Interviewer: How can an antibody grip a site where greasy side chains lie among charged ones, without burying a charge unpaired? The target is a secretion system C-terminal sorting domain-containing protein from a Bacteroidales bacterium: MKKLKSGSSTSKGSTNSKSDAEETNSNSATLEQNTPNPFTQKTEIRFFIPEAFSHAMIYIYNMRGMQIKSISIPEKGYGTITINGSDLQAGMYLYTLIVDGKEVDTKRMILTQ

The starting antibody Fv, numbered sequentially along each chain, is: VH: DVQLQESGPSLVKPSQTLSLTCSVTGDSNTFGFRSWIRKFPGNRLEYMGYVFSASFKEYNPSLKSRISITRDTSKNQYYLDLNSVTTEDTATYYCANYPGDYWGQGTLVTVSA VL: DIVLTQSPATLSVTPGNSVSLSCRASQSVYSFLHWYQQKSHESPRLLIKYASERDSGIPSRFRGRGRGTRFRLSINSVETEDFGMYFCQQSIGDVSTFGGGTKLEIK

The two are predicted to dock like this:
């Protein structure tokens, strides 16, 4: 069961459209469950990084707690990263969103084959 | 060599909190996910839950309102707290790595008035 | 919850004969299914991980098969030290679960 969830859904009535597909709460970063999960070839992790924050990273850990991947997220707003199953052994992994040095959320993903 | 050792009381009164400690020695690479499992009289095993970090842990739904699993990485220890115990919580308690390649020797806890 | 149903509950066997134990999952666990042996007064011992991979030091008479929802553990030519409880475990759900166990006993 996912423990921490941060919904950011409050919108501003700004007419400057850069990435305005939906109204969001600009104060909270969010991390979504990867899709598909389980995956075999690749999966996508979607997230939101508020404009107020400077640094965002996603770290991937195996079941032994070893960090096996670190991914810098340079842009603010909604984003997506792709994880290729060919880069990993089949198994269970955690991925954690860290924004300005603080853990926002952690999700579990499952690579089958 | 990785070793896990349970410690704590062998007798607890009904309505009290059962508190156990697992001490881990050896290779720290196996210290990622930390779990508690118990065996009831009659040879039934129940997976109680695991902890990875302060923000990522999962509990058996049947125990969710009464269980807490925490860890102290500086001491290589992790803990089980089970609130409001009854005689039905009498079992041998094991600490183990997730999913279960290393196990402690187990400690029998009896809940009785 | 992913329910694991083991059958039979008890197997009586003469040493030297072979047996096969069943574990059925209520939904696919892919290959994330593990087998344990537990003898009296001992902690569980991992035998087979990921459906078919023997753990280090496990004799070749133990063999796991299966994928998805149906799994078997075979023990060829049962030896006297093999008697005890056998459990399957899935590790793909949010929380792991065990089967109810099969007791292997001397006939």
């Amino acid at each position: 069961m996912k423990k921490l969830k941060s919904g950011s859904s409050t919108s501003k009535g700004s007419t400057n459209s850069k990435s305005d597909a939906e109204e969001t709460n600009s104060n909270s970063a969010t991390l979504e469950q990867n899709t598909p999960n389980p995956f075999t070839q690749k999966t996508e992790i979607r997230f939101f990084i508020p404009e107020a924050f400077s640094h965002a990273m996603i770290y991937i850990y195996n079941m032994r707690g070893m960090q096996i991947k670190s991914i810098s997220i340079p842009e603010k707003g909604y984003g997506t990263i792709t994880i290729n199953g060919s880069d990993l052994q089949a198994g269970m992994y955690l991925y954690t969103l860290i924004v300005d040095g603080k853990e926002v959320d952690t999700k579990r993903m499952i690579l089958t084959q | 060599d990785v070793q896990l050792q349970e410690s704590g009381p062998s007798l607890v009164k009904p309505s009290q909190t059962l508190s156990l400690t697992c001490s881990v020695t050896g290779d720290s690479n196996t210290f990622g996910f930390r779990s508690w499992i118990r065996k009831f009289p009659g040879n039934r095993l129940e997976y109680m839950g695991y902890v990875f970090s302060a923000s990522f842990k999962e509990y058996n739904p049947s125990l969710k309102s009464r269980i807490s699993i925490t860890r102290d990485t500086s001491k290589n220890q992790y803990y089980l707290d089970l609130n409001s115990v009854t005689t039905e919580d009498t079992a041998t308690y094991y600490c183990a790595n997730y999913p279960g390649d290393y196990w402690g020797q187990g400690t029998l806890v009896t809940v009785s008035a | 919850d992913i329910v694991l149903t083991q059958s039979p509950a008890t197997l009586s066997v003469t040493p030297g004969n072979s047996v096969s134990l069943s574990c059925r999952a209520s939904q696919s666990v892919y290959s994330f299914l593990h087998w344990y042996q537990q003898k009296s007064h001992e902690s569980p011992r991992l035998l087979i991980k990921y459906a078919s991979e023997r753990d280090s030091g496990i004799p070749s008479r133990f063999r796991g098969r299966g994928r998805g929802t149906r799994f078997r553990l075979s023990i060829n030519s049962v030896e006297t030290e093999d008697f005890g409880m056998y459990f399957c475990q899935q590790s793909i759900g949010d929380v792991s679960t065990f089967g109810g166990g099969t007791k292997l006993e001397i006939k």

Designer: All structures and outcomes here are computed, not measured. The target offers strands bearing Y61, M92, L94 and I110, charges at E103 and R108, and a loop containing M63 and R64.

Interviewer: Would heavy-chain F31T+F52L be a gain or a loss for binding?

Designer: A predicted loss. In CDR-H1, T31 adds a hydrogen bond to the target's G65 backbone. But in CDR-H2, leucine keeps only target L94, where phenylalanine also covered Y61. Losing that aromatic contact may outweigh the new bond.

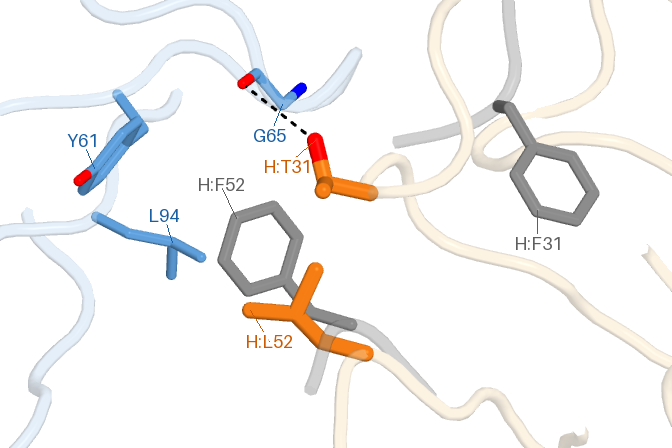
Heavy-chain F31T+F52L near target Y61, G65 and L94, with old side chains gray, new ones orange and target residues blue. Here and below, any dashes link polar atoms that lie close in one sampled model; the description keeps to bonds found in a majority of the models.

Interviewer: Might heavy-chain T30S+S53Y+Y98D with light-chain Y30N bind more poorly?

Designer: Yes, poorer binding is expected, and the pose shifts. Heavy-chain Y53 gains contact with target E103, but D98 in CDR-H3 nearly abandons target M63, and light-chain N30 lets go of target P38. Replacing two rings with small polar groups probably sacrifices hydrophobic contact.

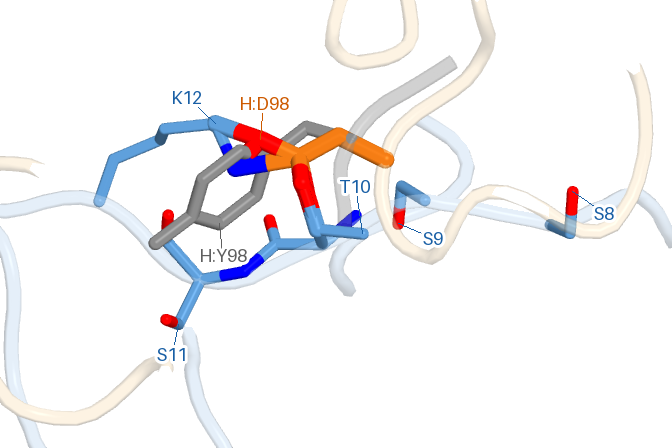
Heavy-chain Y98D and target S8 through K12, with the old binder laid onto the new pose.

Interviewer: Does heavy-chain F31R+A54K+S55T with light-chain I92F bind more tightly than the incumbent?

Designer: Yes, by prediction, and it becomes the incumbent. Heavy-chain R31 hydrogen-bonds to target Y61, where phenylalanine only grazed R64. Heavy-chain T55 keeps serine's bond to target E103 and adds one to T106, while heavy-chain K54 makes no lasting contact. In CDR-L3, the larger F92 extends from target I110 to P38 and M92. The credit can't be divided.

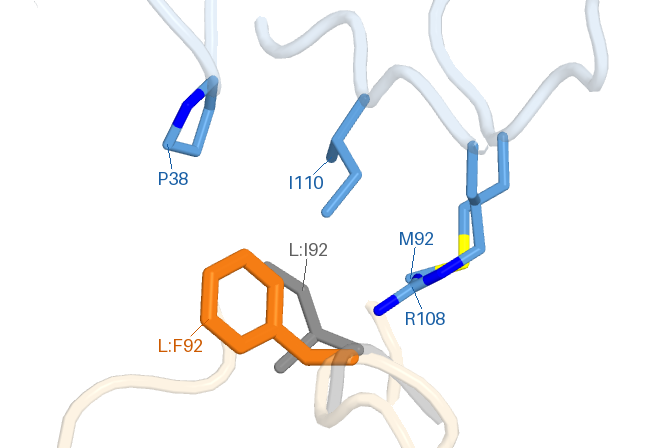
Light-chain I92F with target P38, M92, R108 and I110.

Interviewer: Does heavy-chain F56L with light-chain S91I compromise binding?

Designer: No, it's a predicted improvement, and both changes carry forward. Heavy-chain L56 keeps target L94 and T106 but gives up K107 and R108. Light-chain I91 nestles against target M63 and M92, where serine made little contact. A branched hydrocarbon plausibly suits those methionines.

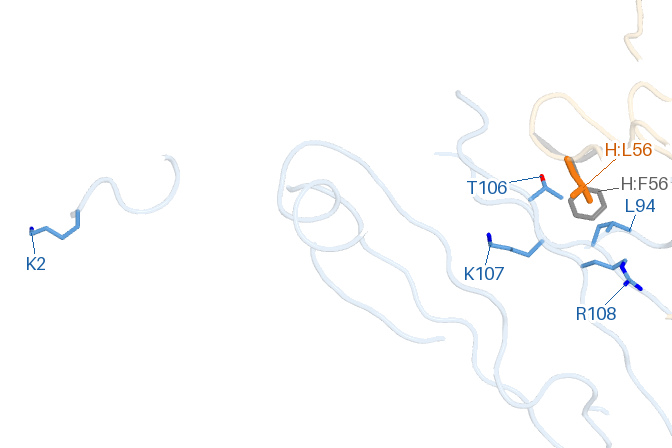
Heavy-chain F56L with target L94, T106, K107 and R108.

Interviewer: Is heavy-chain G32S+K54R+T55Y+L56M a gain or a loss?

Designer: A computed loss. Heavy-chain S32 and R54 only skim the target, and M56 reaches target K107 and R108. Heavy-chain Y55 lies along the strand but loses threonine's hydrogen bonds to target E103 and T106, a possible cause.

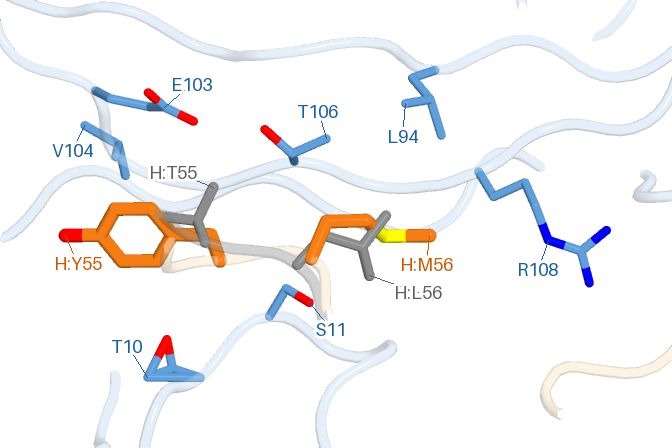
Heavy-chain T55Y+L56M near target L94, E103 and T106, with the old binder laid onto the new pose.

Interviewer: Might heavy-chain G32D+F33M+L56N+N97D weaken binding?

Designer: Yes, it is expected to. Heavy-chain D32 meets target R64 without a salt bridge, M33 keeps phenylalanine's partners, and D97 drifts out of contact. Heavy-chain N56 trades target L94 for a bond to the T106 backbone, and heavy-chain R31 loses its bond to target Y61. The added polarity may go unrewarded.

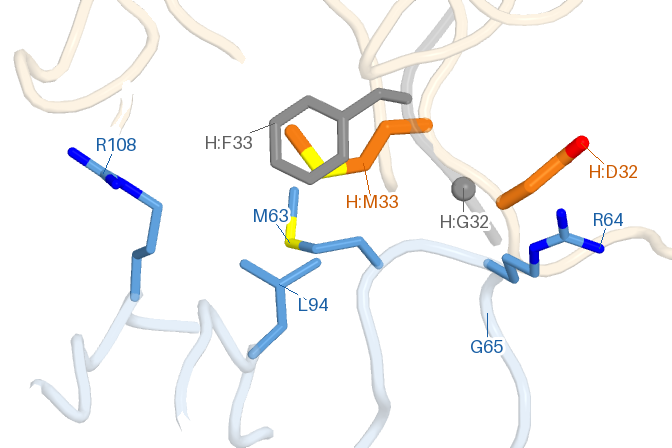
Heavy-chain G32D+F33M near target M63, R64, G65 and L94.

Interviewer: Does heavy-chain F33V+Y98F bind more tightly than the incumbent?

Designer: Yes, in the model, so it takes over. Heavy-chain V33 gives up target L94 but holds M63, adding a backbone-to-backbone hydrogen bond. Heavy-chain F98 stays on that methionine without tyrosine's hydroxyl, and P99 now meets target R64. The smaller valine may let the backbones settle together.

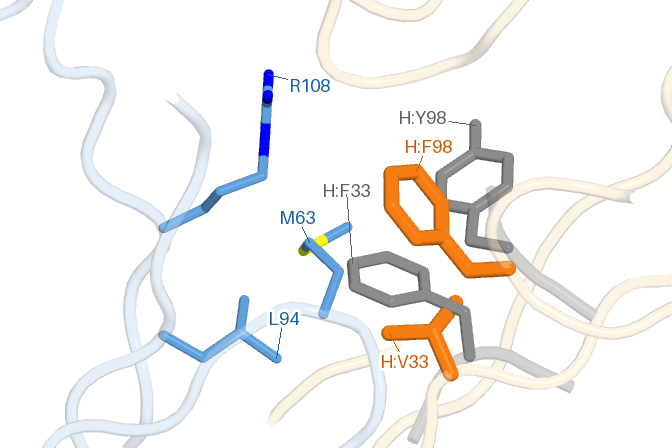
Heavy-chain F33V+Y98F with target M63, L94 and R108.

Interviewer: Does heavy-chain T55W with light-chain F32T compromise binding?

Designer: Yes, severely, by prediction. Heavy-chain W55 spreads along the target strand but loses the hydrogen bond to T106. In CDR-L1, F32 covered target G91, M92, I110 and T112, whereas threonine just brushes I110. Either loss could matter.

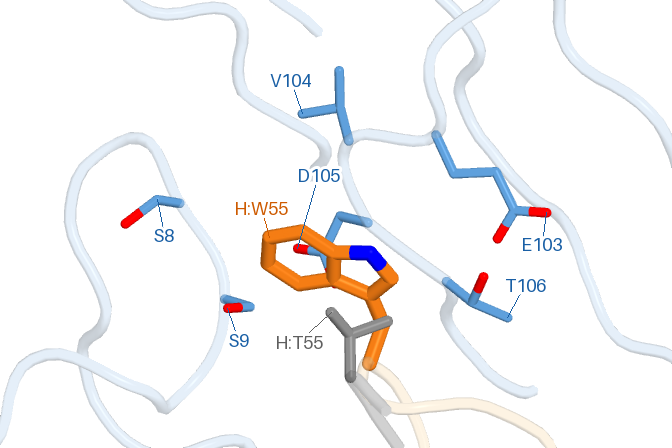
Heavy-chain T55W near target E103 through T106, with the old binder laid onto the new pose.

Interviewer: Would heavy-chain V33D+L56F be a gain or a loss?

Designer: A large predicted loss. Heavy-chain F56 regains target L94, and D33 keeps valine's contacts, backbone bond included. However, it puts a carboxylate against target M63. Since earlier incumbents carried heavy-chain F56, I suspect the cost of stripping water from that charge.

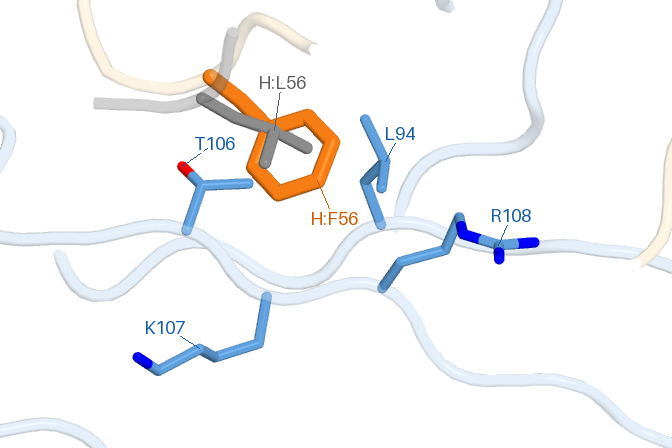
Heavy-chain L56F with target L94, T106, K107 and R108.

Interviewer: Might heavy-chain S53R with light-chain D94E bind more poorly?

Designer: No, binding should be similar, and the incumbent stays. Heavy-chain R53, replacing a nearly idle serine, forms a salt bridge with target E103 and bonds to Y61, which heavy-chain R31 releases. Light-chain E94 loses aspartate's salt bridge to target R108. These trades may cancel.

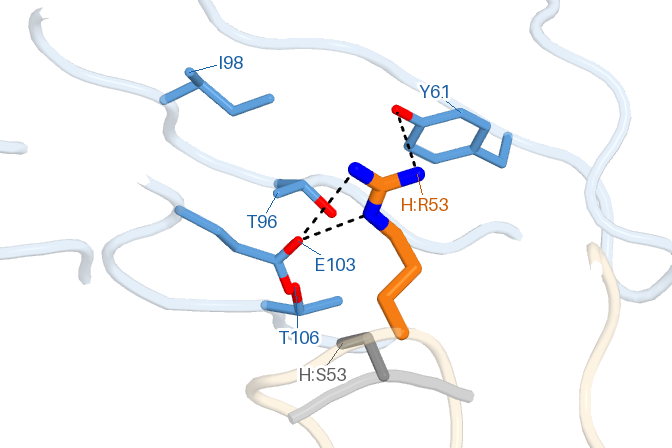
Heavy-chain S53R with target Y61, E103 and T106.

Interviewer: Does heavy-chain T55V+L56V bind more tightly than the incumbent?

Designer: No, predicted binding is far weaker. Heavy-chain V56 still touches target T106. Heavy-chain V55 has threonine's shape without its hydroxyl, and loses both the bond to target T106 and contact with D105. That suggests the hydroxyl matters, though the step doesn't isolate it.

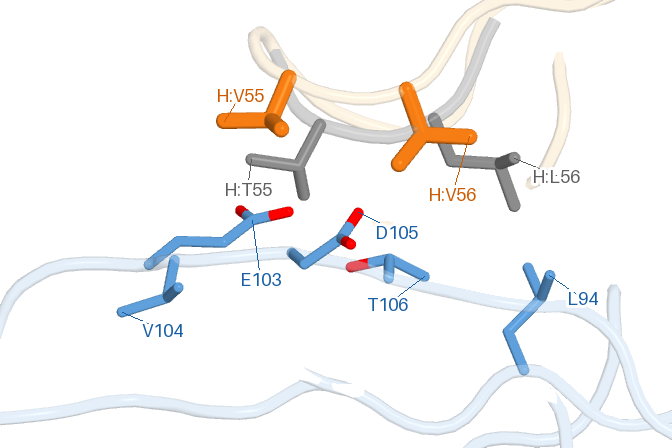
Heavy-chain T55V+L56V near target L94 and E103 through T106.

Interviewer: Does heavy-chain P99R with light-chain F92Y compromise binding?

Designer: No, it roughly matches the incumbent in the model and isn't kept. Light-chain Y92 preserves phenylalanine's contacts. Heavy-chain R99 touches target R64 as proline did, but brings a like charge, and heavy-chain D101 loses its salt bridge there. Relief of light-chain K49's repulsion with that arginine, plus new packing elsewhere, may compensate.

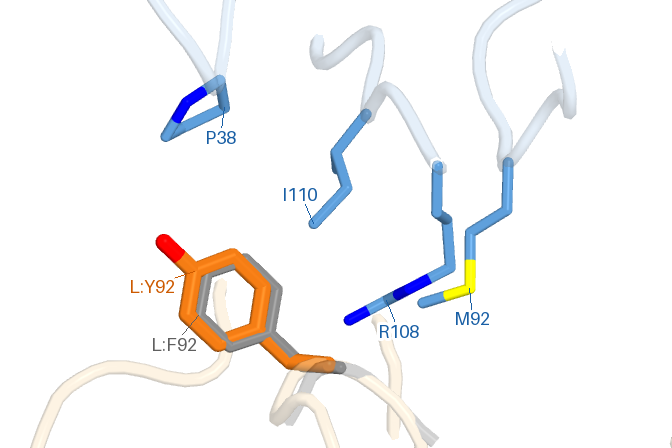
Light-chain F92Y with target P38, M92, R108 and I110.

Interviewer: Would heavy-chain N29S+D101E be a gain or a loss?

Designer: Neither, by prediction, so the incumbent stands. Heavy-chain S29 loses asparagine's hydrogen bond to the target's R64 backbone, while heavy-chain E101 preserves the salt bridge to that residue. Either acid seems able to reach it.

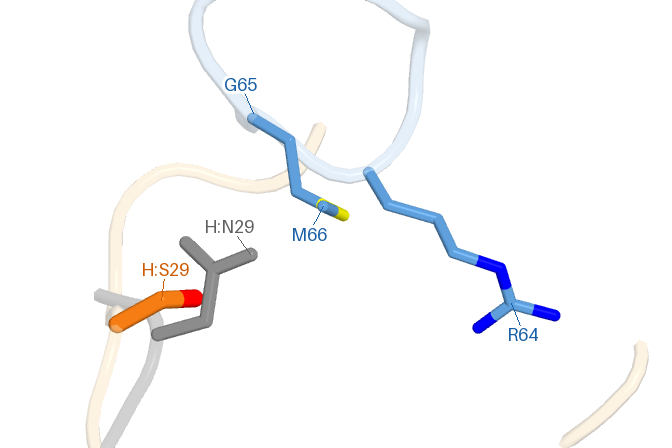
Heavy-chain N29S with target R64, G65 and M66.

Interviewer: Might light-chain F32T+F92D bind more poorly?

Designer: Yes, much poorer binding is expected. Light-chain T32 retains only target I110 from the ring's broad footprint. Light-chain D92 keeps the backbone bond to target R108 but releases P38 and I110. New hydrogen bonds nearby apparently cannot replace two rings on this nonpolar patch.

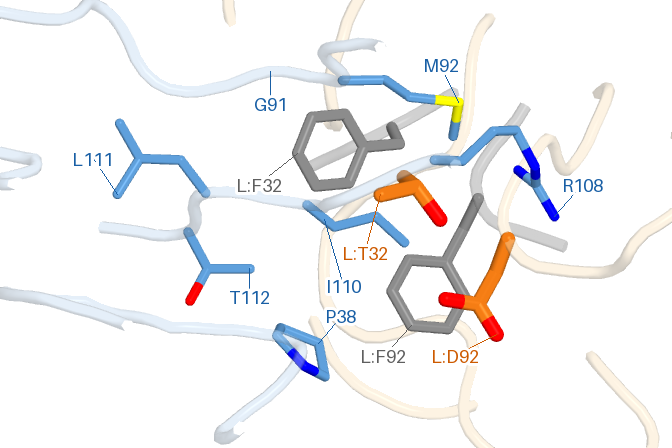
Light-chain F32T+F92D near target P38, M92, R108 and I110.

Interviewer: Does heavy-chain G32L with light-chain G93P bind more tightly than the incumbent?

Designer: No, computed binding is much weaker. Light-chain P93 keeps the backbone bond to target R108, and heavy-chain L32 presses on target R64, which glycine only grazed. But the pose shifts, and heavy-chain V33 loses its backbone bond to target M63. Either glycine may provide necessary room or flexibility.

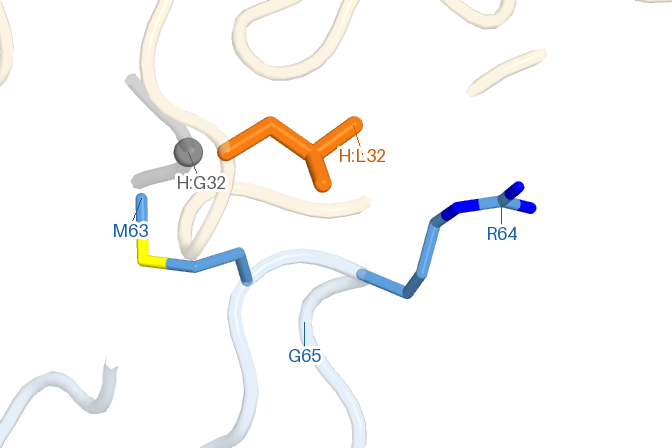
Heavy-chain G32L near target M63, R64 and G65, with the old binder laid onto the new pose.

Interviewer: Which design comes out best overall?

Designer: The one carrying heavy-chain F31R+F33V+A54K+S55T+F56L+Y98F and light-chain S91I+I92F. Its modelled interface is confident, and its predicted binding is far better than the start's: VH: DVQLQESGPSLVKPSQTLSLTCSVTGDSNTRGVRSWIRKFPGNRLEYMGYVFSKTLKEYNPSLKSRISITRDTSKNQYYLDLNSVTTEDTATYYCANFPGDYWGQGTLVTVSA VL: DIVLTQSPATLSVTPGNSVSLSCRASQSVYSFLHWYQQKSHESPRLLIKYASERDSGIPSRFRGRGRGTRFRLSINSVETEDFGMYFCQQIFGDVSTFGGGTKLEIK

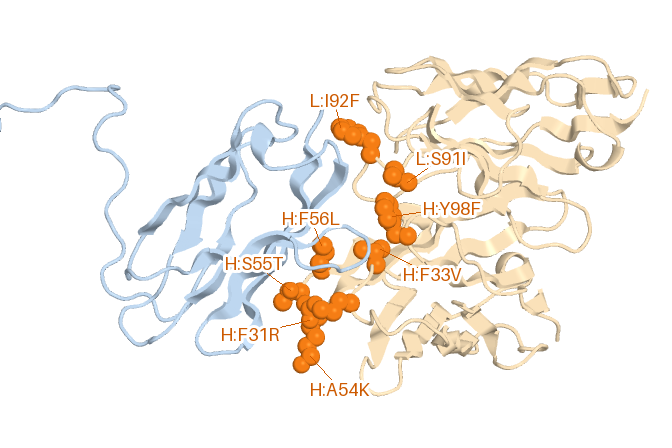
The final complex, target pale blue and binder pale orange, with side chains that differ from the start as orange spheres.

Interviewer: What does this target want from a binder?

Designer: The predictions favor nonpolar cover with well-placed polar partners, though every step combines changes, so individual roles are inferred. On the light chain, they favor rings at 30, 32 and 92 over target P38, I110 and T112, isoleucine at 91 against M92, and aspartate at 94 for R108. On the heavy chain, they favor V33 and F98 around target M63, R31 and F52 at Y61, a small hydroxyl-bearing residue at 55 and leucine at 56 beside T106, and an acid at 101 for R64.

They disfavor acids against target M63, shrinking the contacting light-chain rings, and bulky or purely nonpolar residues at heavy-chain 55. Heavy-chain G32 and light-chain G93 look safest left alone.